# Substitutions in a minibinder against a cupin barrel protein

The target is a cupin 2 conserved barrel domain protein from Aminomonas paucivorans. Its site consists mostly of strands, where hydrophobic side chains lie among polar and charged ones.

Target sequence: MEERTVRAWTRAETERREGDPHPRFPGVTLKERADGAVRVLTVRVEPDREIGTHRHEREWEIHQVLEGRGCLETEEGTFPYEPGAGTRIPPRVSHRVAAGPEGLLLLAVFAPQDASA

Starting binder, with 72 residues and three helices: MSAEEKWAKAVMEAFQSILEELLEESKKKKKKGDGSSPYTEEELEQYYQNFKQFLQELMKDGEFREWMRKNQ

Predicted starting complex, target first:
């Protein structure tokens, strides 16, 4: 007689392992890698999905492409994303990230919020 | 150490951890014969050095430095 052990995961444990869905952009998953004095994420964009046009009022955003291909679109131009590519996005610059057929995996780093918050 | 240097150091530590995870996942895929394009140690070292240099250039940017100073 063999016992089968049911394993269960808490919601919190599941979320930490898989990352969290982006609150606004379907097919985009955020995984927090450091939080506190720095904020570092990995961001996965599913094939042919996008991080839609948005901007941050009080944060610099930095990307490094780790896997896949796509582009960063801004009003000043479109910049190819391919492994090893990096960008920096000043506060208040609107931007959109579009993934190609293989999707994208990004490092995303944010400068801290201003002290007035 | 300046606020920018502390920030960059913390970012690079997190990135190193991410790269180690990617290398481990790449080894798993290779073992399973997935055929995916696994990361090599050399590629990940290049990513680390490229990003380190990218941060060093960012820390010289006047607008970034001013913003960091205001937001300590």
């Amino acid at each position: 007689m063999e016992e089968r052990t049911v394993r269960a995961w808490t919601r919190a444990e599941t979320e930490r392992r898989e990352g969290d869905p982006h609150p606004r952009f379907p097919g985009v998953t955020l995984k927090e890698r450091a939080d506190g004095a720095v904020r570092v994420l990995t961001v996965r964009v599913e094939p042919d999905r996008e991080i839609g046009t948005h901007r941050h009022e009080r944060e610099w955003e930095i990307h490094q492409v780790l896997e896949g291909r796509g582009c960063l679109e801004t009003e000043e131009g479109t910049f190819p994303y391919e492994p090893g590519a990096g960008t920096r996005i000043p506060p208040r610059v609107s931007h959109r990230v579009a993934a190609g057929p293989e999707g994208l995996l990004l490092l995303a780093v944010f400068a801290p919020q201003d002290a007035s918050a | 150490m300046s606020a920018e240097e502390k920030w960059a150091k913390a970012v690079m530590e997190a990135f190193q951890s991410i790269l180690e995870e990617l290398l481990e996942e790449s080894k798993k895929k290779k073992k399973k014969g997935d055929g995916s394009s696994p990361y090599t140690e050399e590629e990940l070292e290049q990513y680390y050095q490229n990003f380190k240099q990218f941060l060093q250039e960012l820390m010289k940017d006047g607008e970034f430095r001013e913003w960091m100073r205001k937001n300590q």

All structures and effects on binding described here are computed, not measured. Each design is made from the best so far, called the parent, and compared with it.

## Y47W/L58K/K70T

How do these substitutions in helices 2 and 3 fare?

Result: The design ranks far worse and cannot be placed reliably. In the parent, L58 lies against target W60, I62 and R88, where lysine may bury a charge beside another positive group.

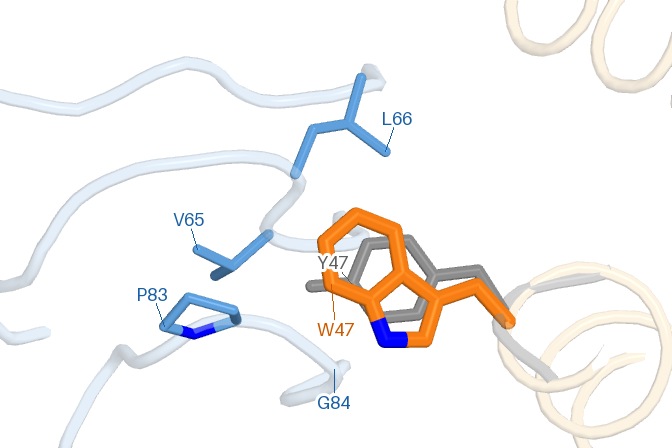
Y47W beside target L66, P83 and G84, with the old side chain gray, the new orange and the target blue. Each close-up shows one of several predicted models, with close polar atoms joined by dashes; the text follows the consensus of the predictions, so the two can differ.

## A14V/S37N/P38V

What follows from enlarging a helix 1 residue and altering the next loop?

Result: The design ranks better and becomes the parent. V14 keeps alanine's contact with target V40 and also reaches R33 and A34, probably filling spare room. Binder N37 meets target E67, which loses its hydrogen bond to binder Y39.

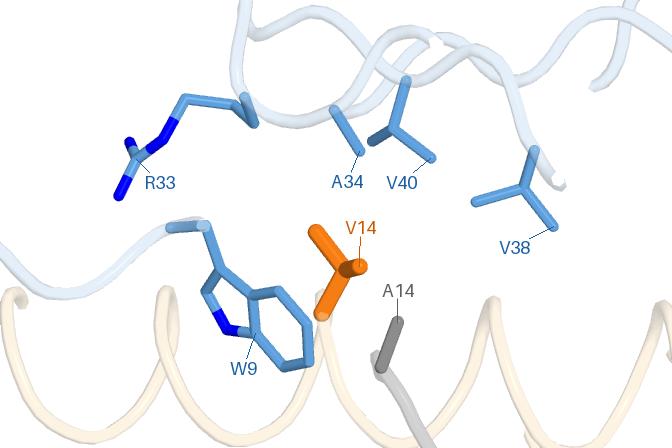
A14V beside target R33, A34 and V40.

## A10E/F51H/E63K

What happens with one substitution in each helix?

Result: A far weaker binder is expected. H51 hydrogen-bonds to target Q64, but binder positions 51 and 54 both lose target I62, suggesting that polar bonding cannot replace hydrophobic packing here. Binder E10 and K63 keep their predecessors' partners.

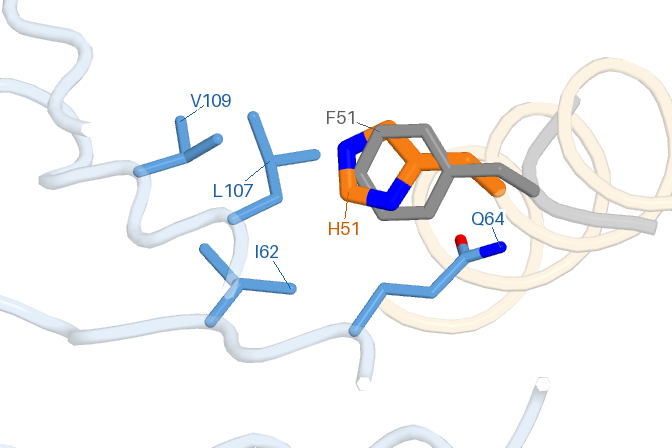
F51H among target I62, Q64 and L107.

## E21D/F51L/D61Q

How do these fairly conservative substitutions compare?

Result: They are predicted to diminish binding sharply. L51 retains target L107 but loses I62 and Q64, perhaps lacking the ring's reach. Binder Q61 trades a salt bridge with target R88 for a hydrogen bond, while D21 still pairs with target R33.

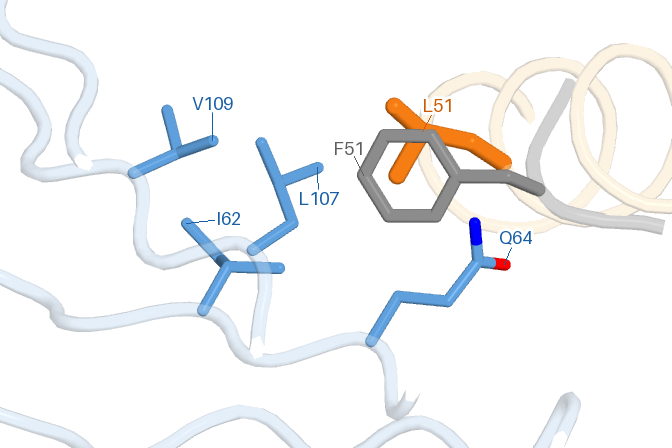
F51L among target I62, Q64 and L107.

## E13L/F51R/Q72E

What does redistributing charge do?

Result: It is predicted to be very damaging, leaving the binding mode uncertain. Arginine at 51 would bring charge against hydrophobic target I62 and L107, a plausible cause since the other two positions have little or no contact in the parent.

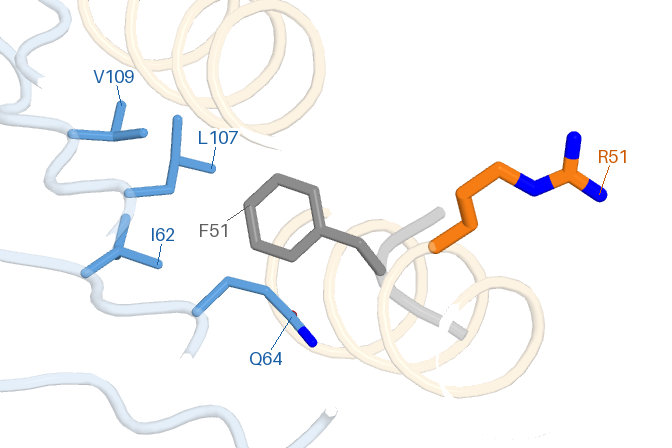
F51R laid onto the parent's pose, near target I62, Q64 and L107.

## W7F/Y39H/W67H

What is the effect of three smaller aromatic side chains?

Result: They are predicted to boost binding and are carried forward. F7 keeps tryptophan's contacts with target V38, I62, V109 and A111. In the loop, position 39 switches its hydrogen bond from target L66's backbone to E67. Binder H67 stays against target W60, loses P91 and P112, and hydrogen-bonds to R58's backbone.

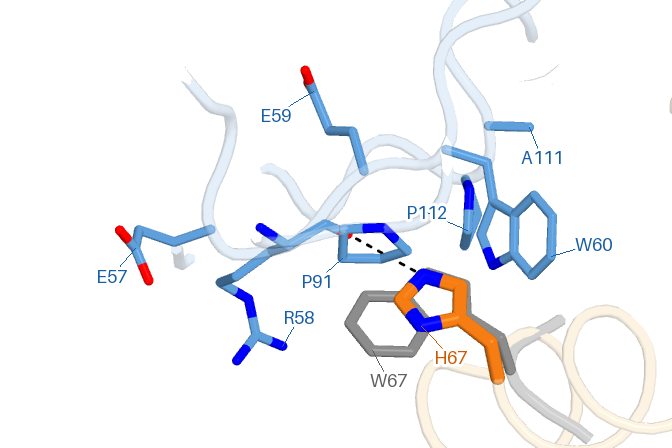
W67H near target R58, W60, P91 and P112.

## E45K/Y47N/N50D

How does helix 2 respond to these polar substitutions?

Result: The design ranks better and is the new parent. Position 47 gives up packing against target L66, P83 and G84 for hydrogen bonds to Q64 and the V65 backbone, which may suit a short amide. Binder L22 gains target L105, D50 only grazes the surface, and K45 has no lasting contact.

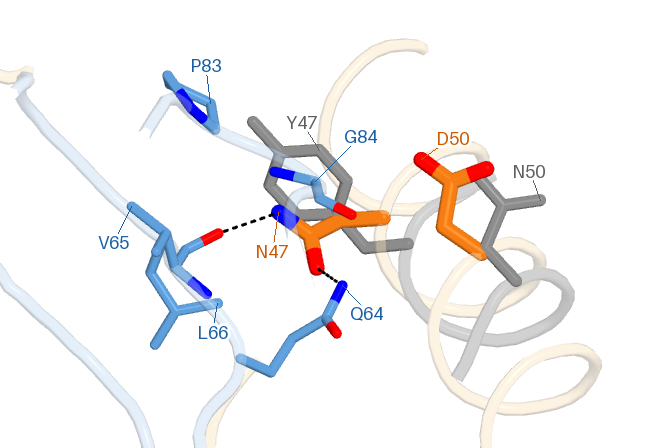
Y47N/N50D near target Q64, V65 and G84.

## K6R/E43Q/N47A

What if alanine occupies 47, alongside two substitutions outside the interface?

Result: The design ranks worse. Alanine's methyl group cannot make the hydrogen bonds to target Q64 and V65, the likeliest explanation. Binder F15 also loses target Q64, and L22 loses target L105.

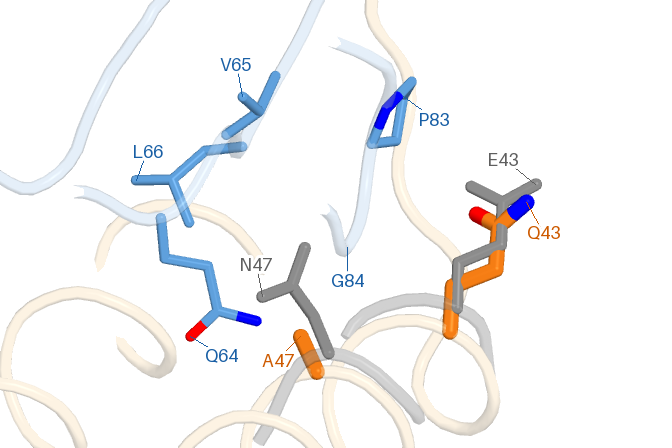
N47A/E43Q near target Q64, V65 and L66.

## A10P/G35T/Q53N

How does a set with proline in helix 1 fare?

Result: It is predicted to be tolerated, ranking about level, and the parent stays. Binder positions 10 and 11 lose target V38, and V14 loses target A34, so these contacts may be dispensable. Positions 35 and 53 remain outside the interface.

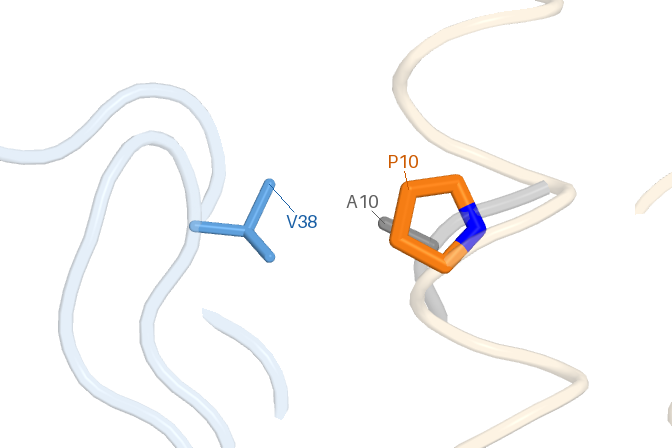
A10P beside target V38.

## S36K/L55M/M68L

What comes of a loop lysine and two hydrophobic exchanges?

Result: Predicted binding is essentially unchanged, and the parent is kept. Binder position 68 goes from brushing target A111 to resting against P112, while L58 loses target W60, possibly an even trade.

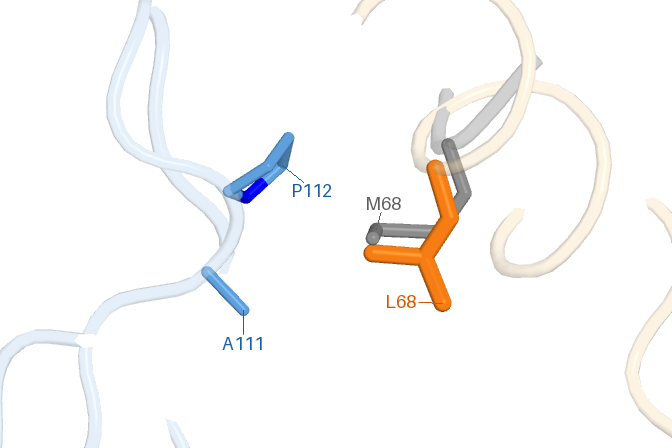
M68L beside target A111 and P112.

## F7K/E21W/F51P

What happens when two phenylalanines and a glutamate are replaced?

Result: The set is predicted to destabilize the complex greatly, and no dependable arrangement emerges. K7 would put charge near target I62 and V109, W21 cannot form a salt bridge with target R33, and P51 may distort helix 2.

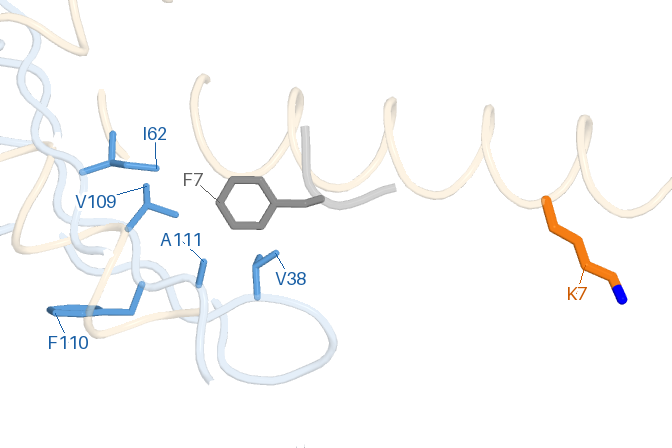
F7K laid onto the parent's pose, near target V38, I62 and V109.

## F15L/L19I/D61G

How do two aliphatic substitutions and a loop glycine compare?

Result: They rank far worse. F15 covers target Q64, L66 and L107, whereas leucine only skims Q64 and L107. Glycine removes the salt bridge to target R88, and helix 1 sheds other contacts, so several losses may add up.

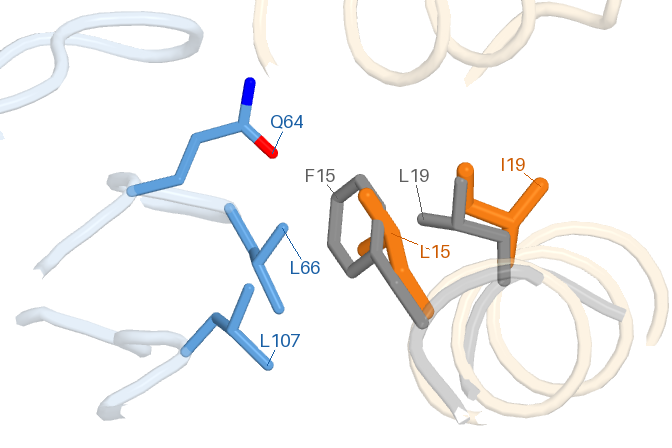
F15L/L19I near target Q64, L66 and L107.

## V11K/V14Y/L22M

What do longer side chains along helix 1 do?

Result: A much weaker binder is expected, with no trustworthy placement. Lysine would face target V38 and V109, which are hydrophobic, and tyrosine may crowd target R33, A34 and V40.

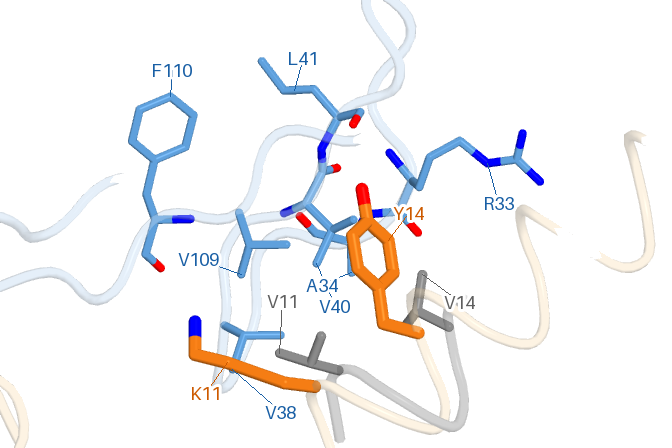
V14Y/V11K laid onto the parent's pose, near target A34, V38, V40 and V109.

## V14E/N47T/H67F

What follows from substituting these three positions again?

Result: Predicted binding falls steeply. Binder F67 reaches target R58, P91 and P112, but T47 loses the hydrogen bonds to target Q64 and V65. E14 keeps valine's partners, though its charge may sit poorly against target V40.

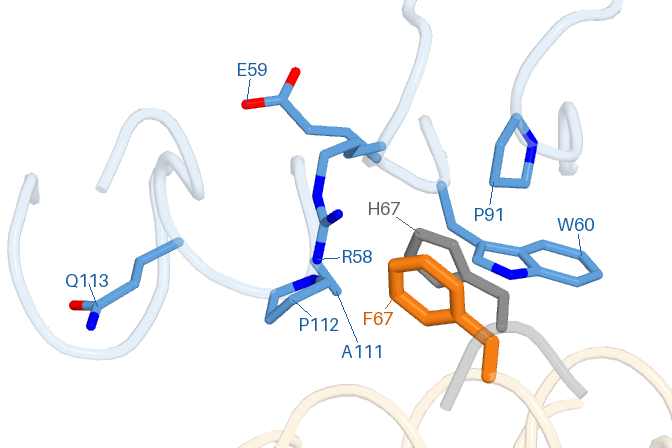
H67F near target R58, W60, P91 and P112.

## V11L/F15I/I18L

What if helix 1 stays hydrophobic but its side chains change shape?

Result: The design ranks far worse, and its position on the target is unresolved. In the parent these residues span target V38, V109, L66, L107 and T42, so shape probably matters as well as hydrophobicity.

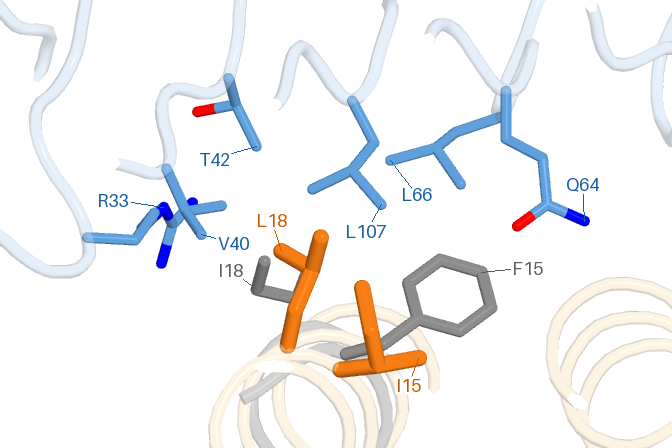
I18L/F15I near target R33, T42, L66 and L107.

## V11E/I18Y/L22V

How does the same face respond to changes in charge and size?

Result: They are predicted to be severely damaging, with no reliable model of the complex. E11 would meet target V38 and V109 with a charge, Y18 may crowd target T42, and V22 may fall short of target L66 and L105.

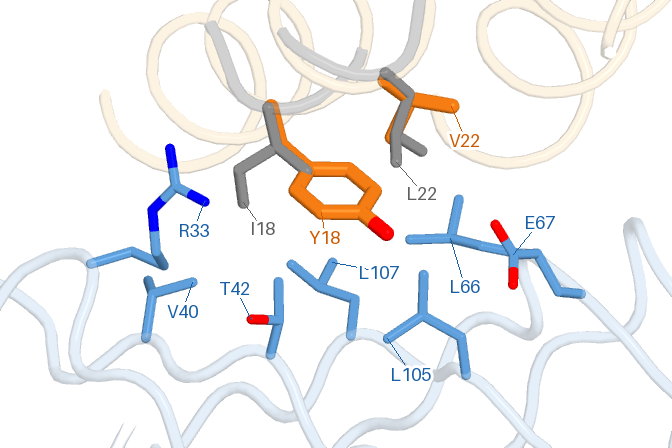
I18Y/L22V laid onto the parent's pose, near target R33, T42, L66 and L105.

## V14W/N47T/H67E

How does threonine at 47 fare with tryptophan and glutamate?

Result: The design ranks far worse. T47 again lacks asparagine's hydrogen bonds. Binder position 67 loses target W60 and the parent's hydrogen bond to the A111 backbone, meeting P112 instead. W14 keeps valine's partners, so contacts do not reveal its part.

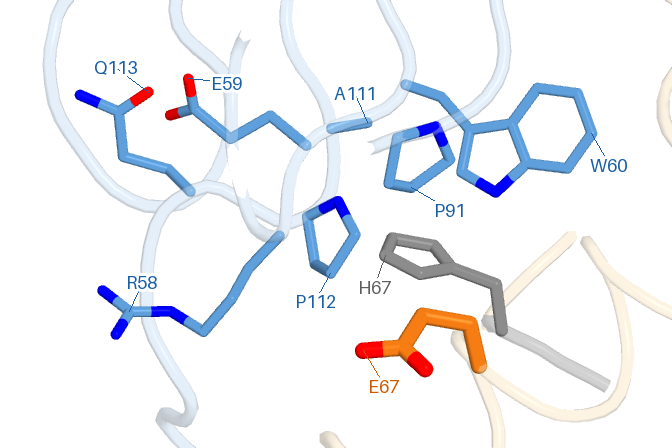
H67E near target W60, A111 and P112.

## The overall best design

The best design carries W7F/A14V/S37N/P38V/Y39H/E45K/Y47N/N50D/W67H. It ranks far better than the start, and its interface is predicted with confidence.

Final sequence: MSAEEKFAKAVMEVFQSILEELLEESKKKKKKGDGSNVHTEEELKQNYQDFKQFLQELMKDGEFREHMRKNQ

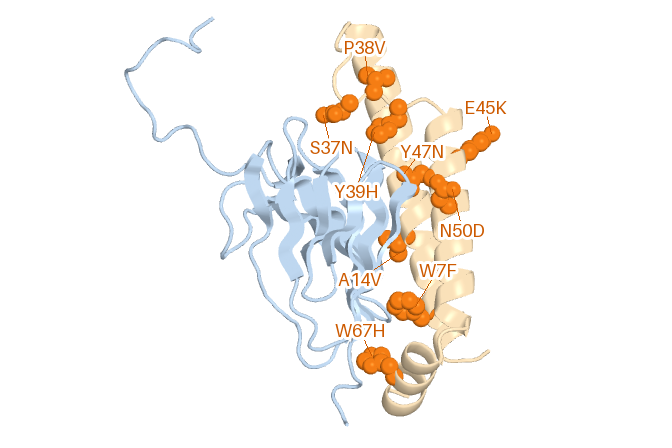
The whole final complex, with the target pale blue, the binder pale orange and side chains that differ from the start as orange spheres.

## What this target wants from a binder

Because substitutions come in groups, preferences at single positions are inferences. The predictions favor a closely fitted hydrophobic face on helix 1, with F7, V11, V14, F15, I18 and L22 covering the target from V38 and V109 to L66 and L105. On helix 2, they favor F51, F54 and L58 around target I62.

Around this core, they favor polar partners: asparagine at 47 for target Q64 and the V65 backbone, and acidic residues at 21 and 61 for target R33 and R88. Histidines at 39 and 67 appear to suit target E67 and the W60 region, respectively. Binder positions 10 and 68 seem more permissive.

The predictions disfavor every design that replaces F51, V11 or F15, even with another hydrophobic residue. They also argue against charge at binder positions 7, 11, 14 or 58, large rings at 14 or 18, and alanine or threonine in place of N47.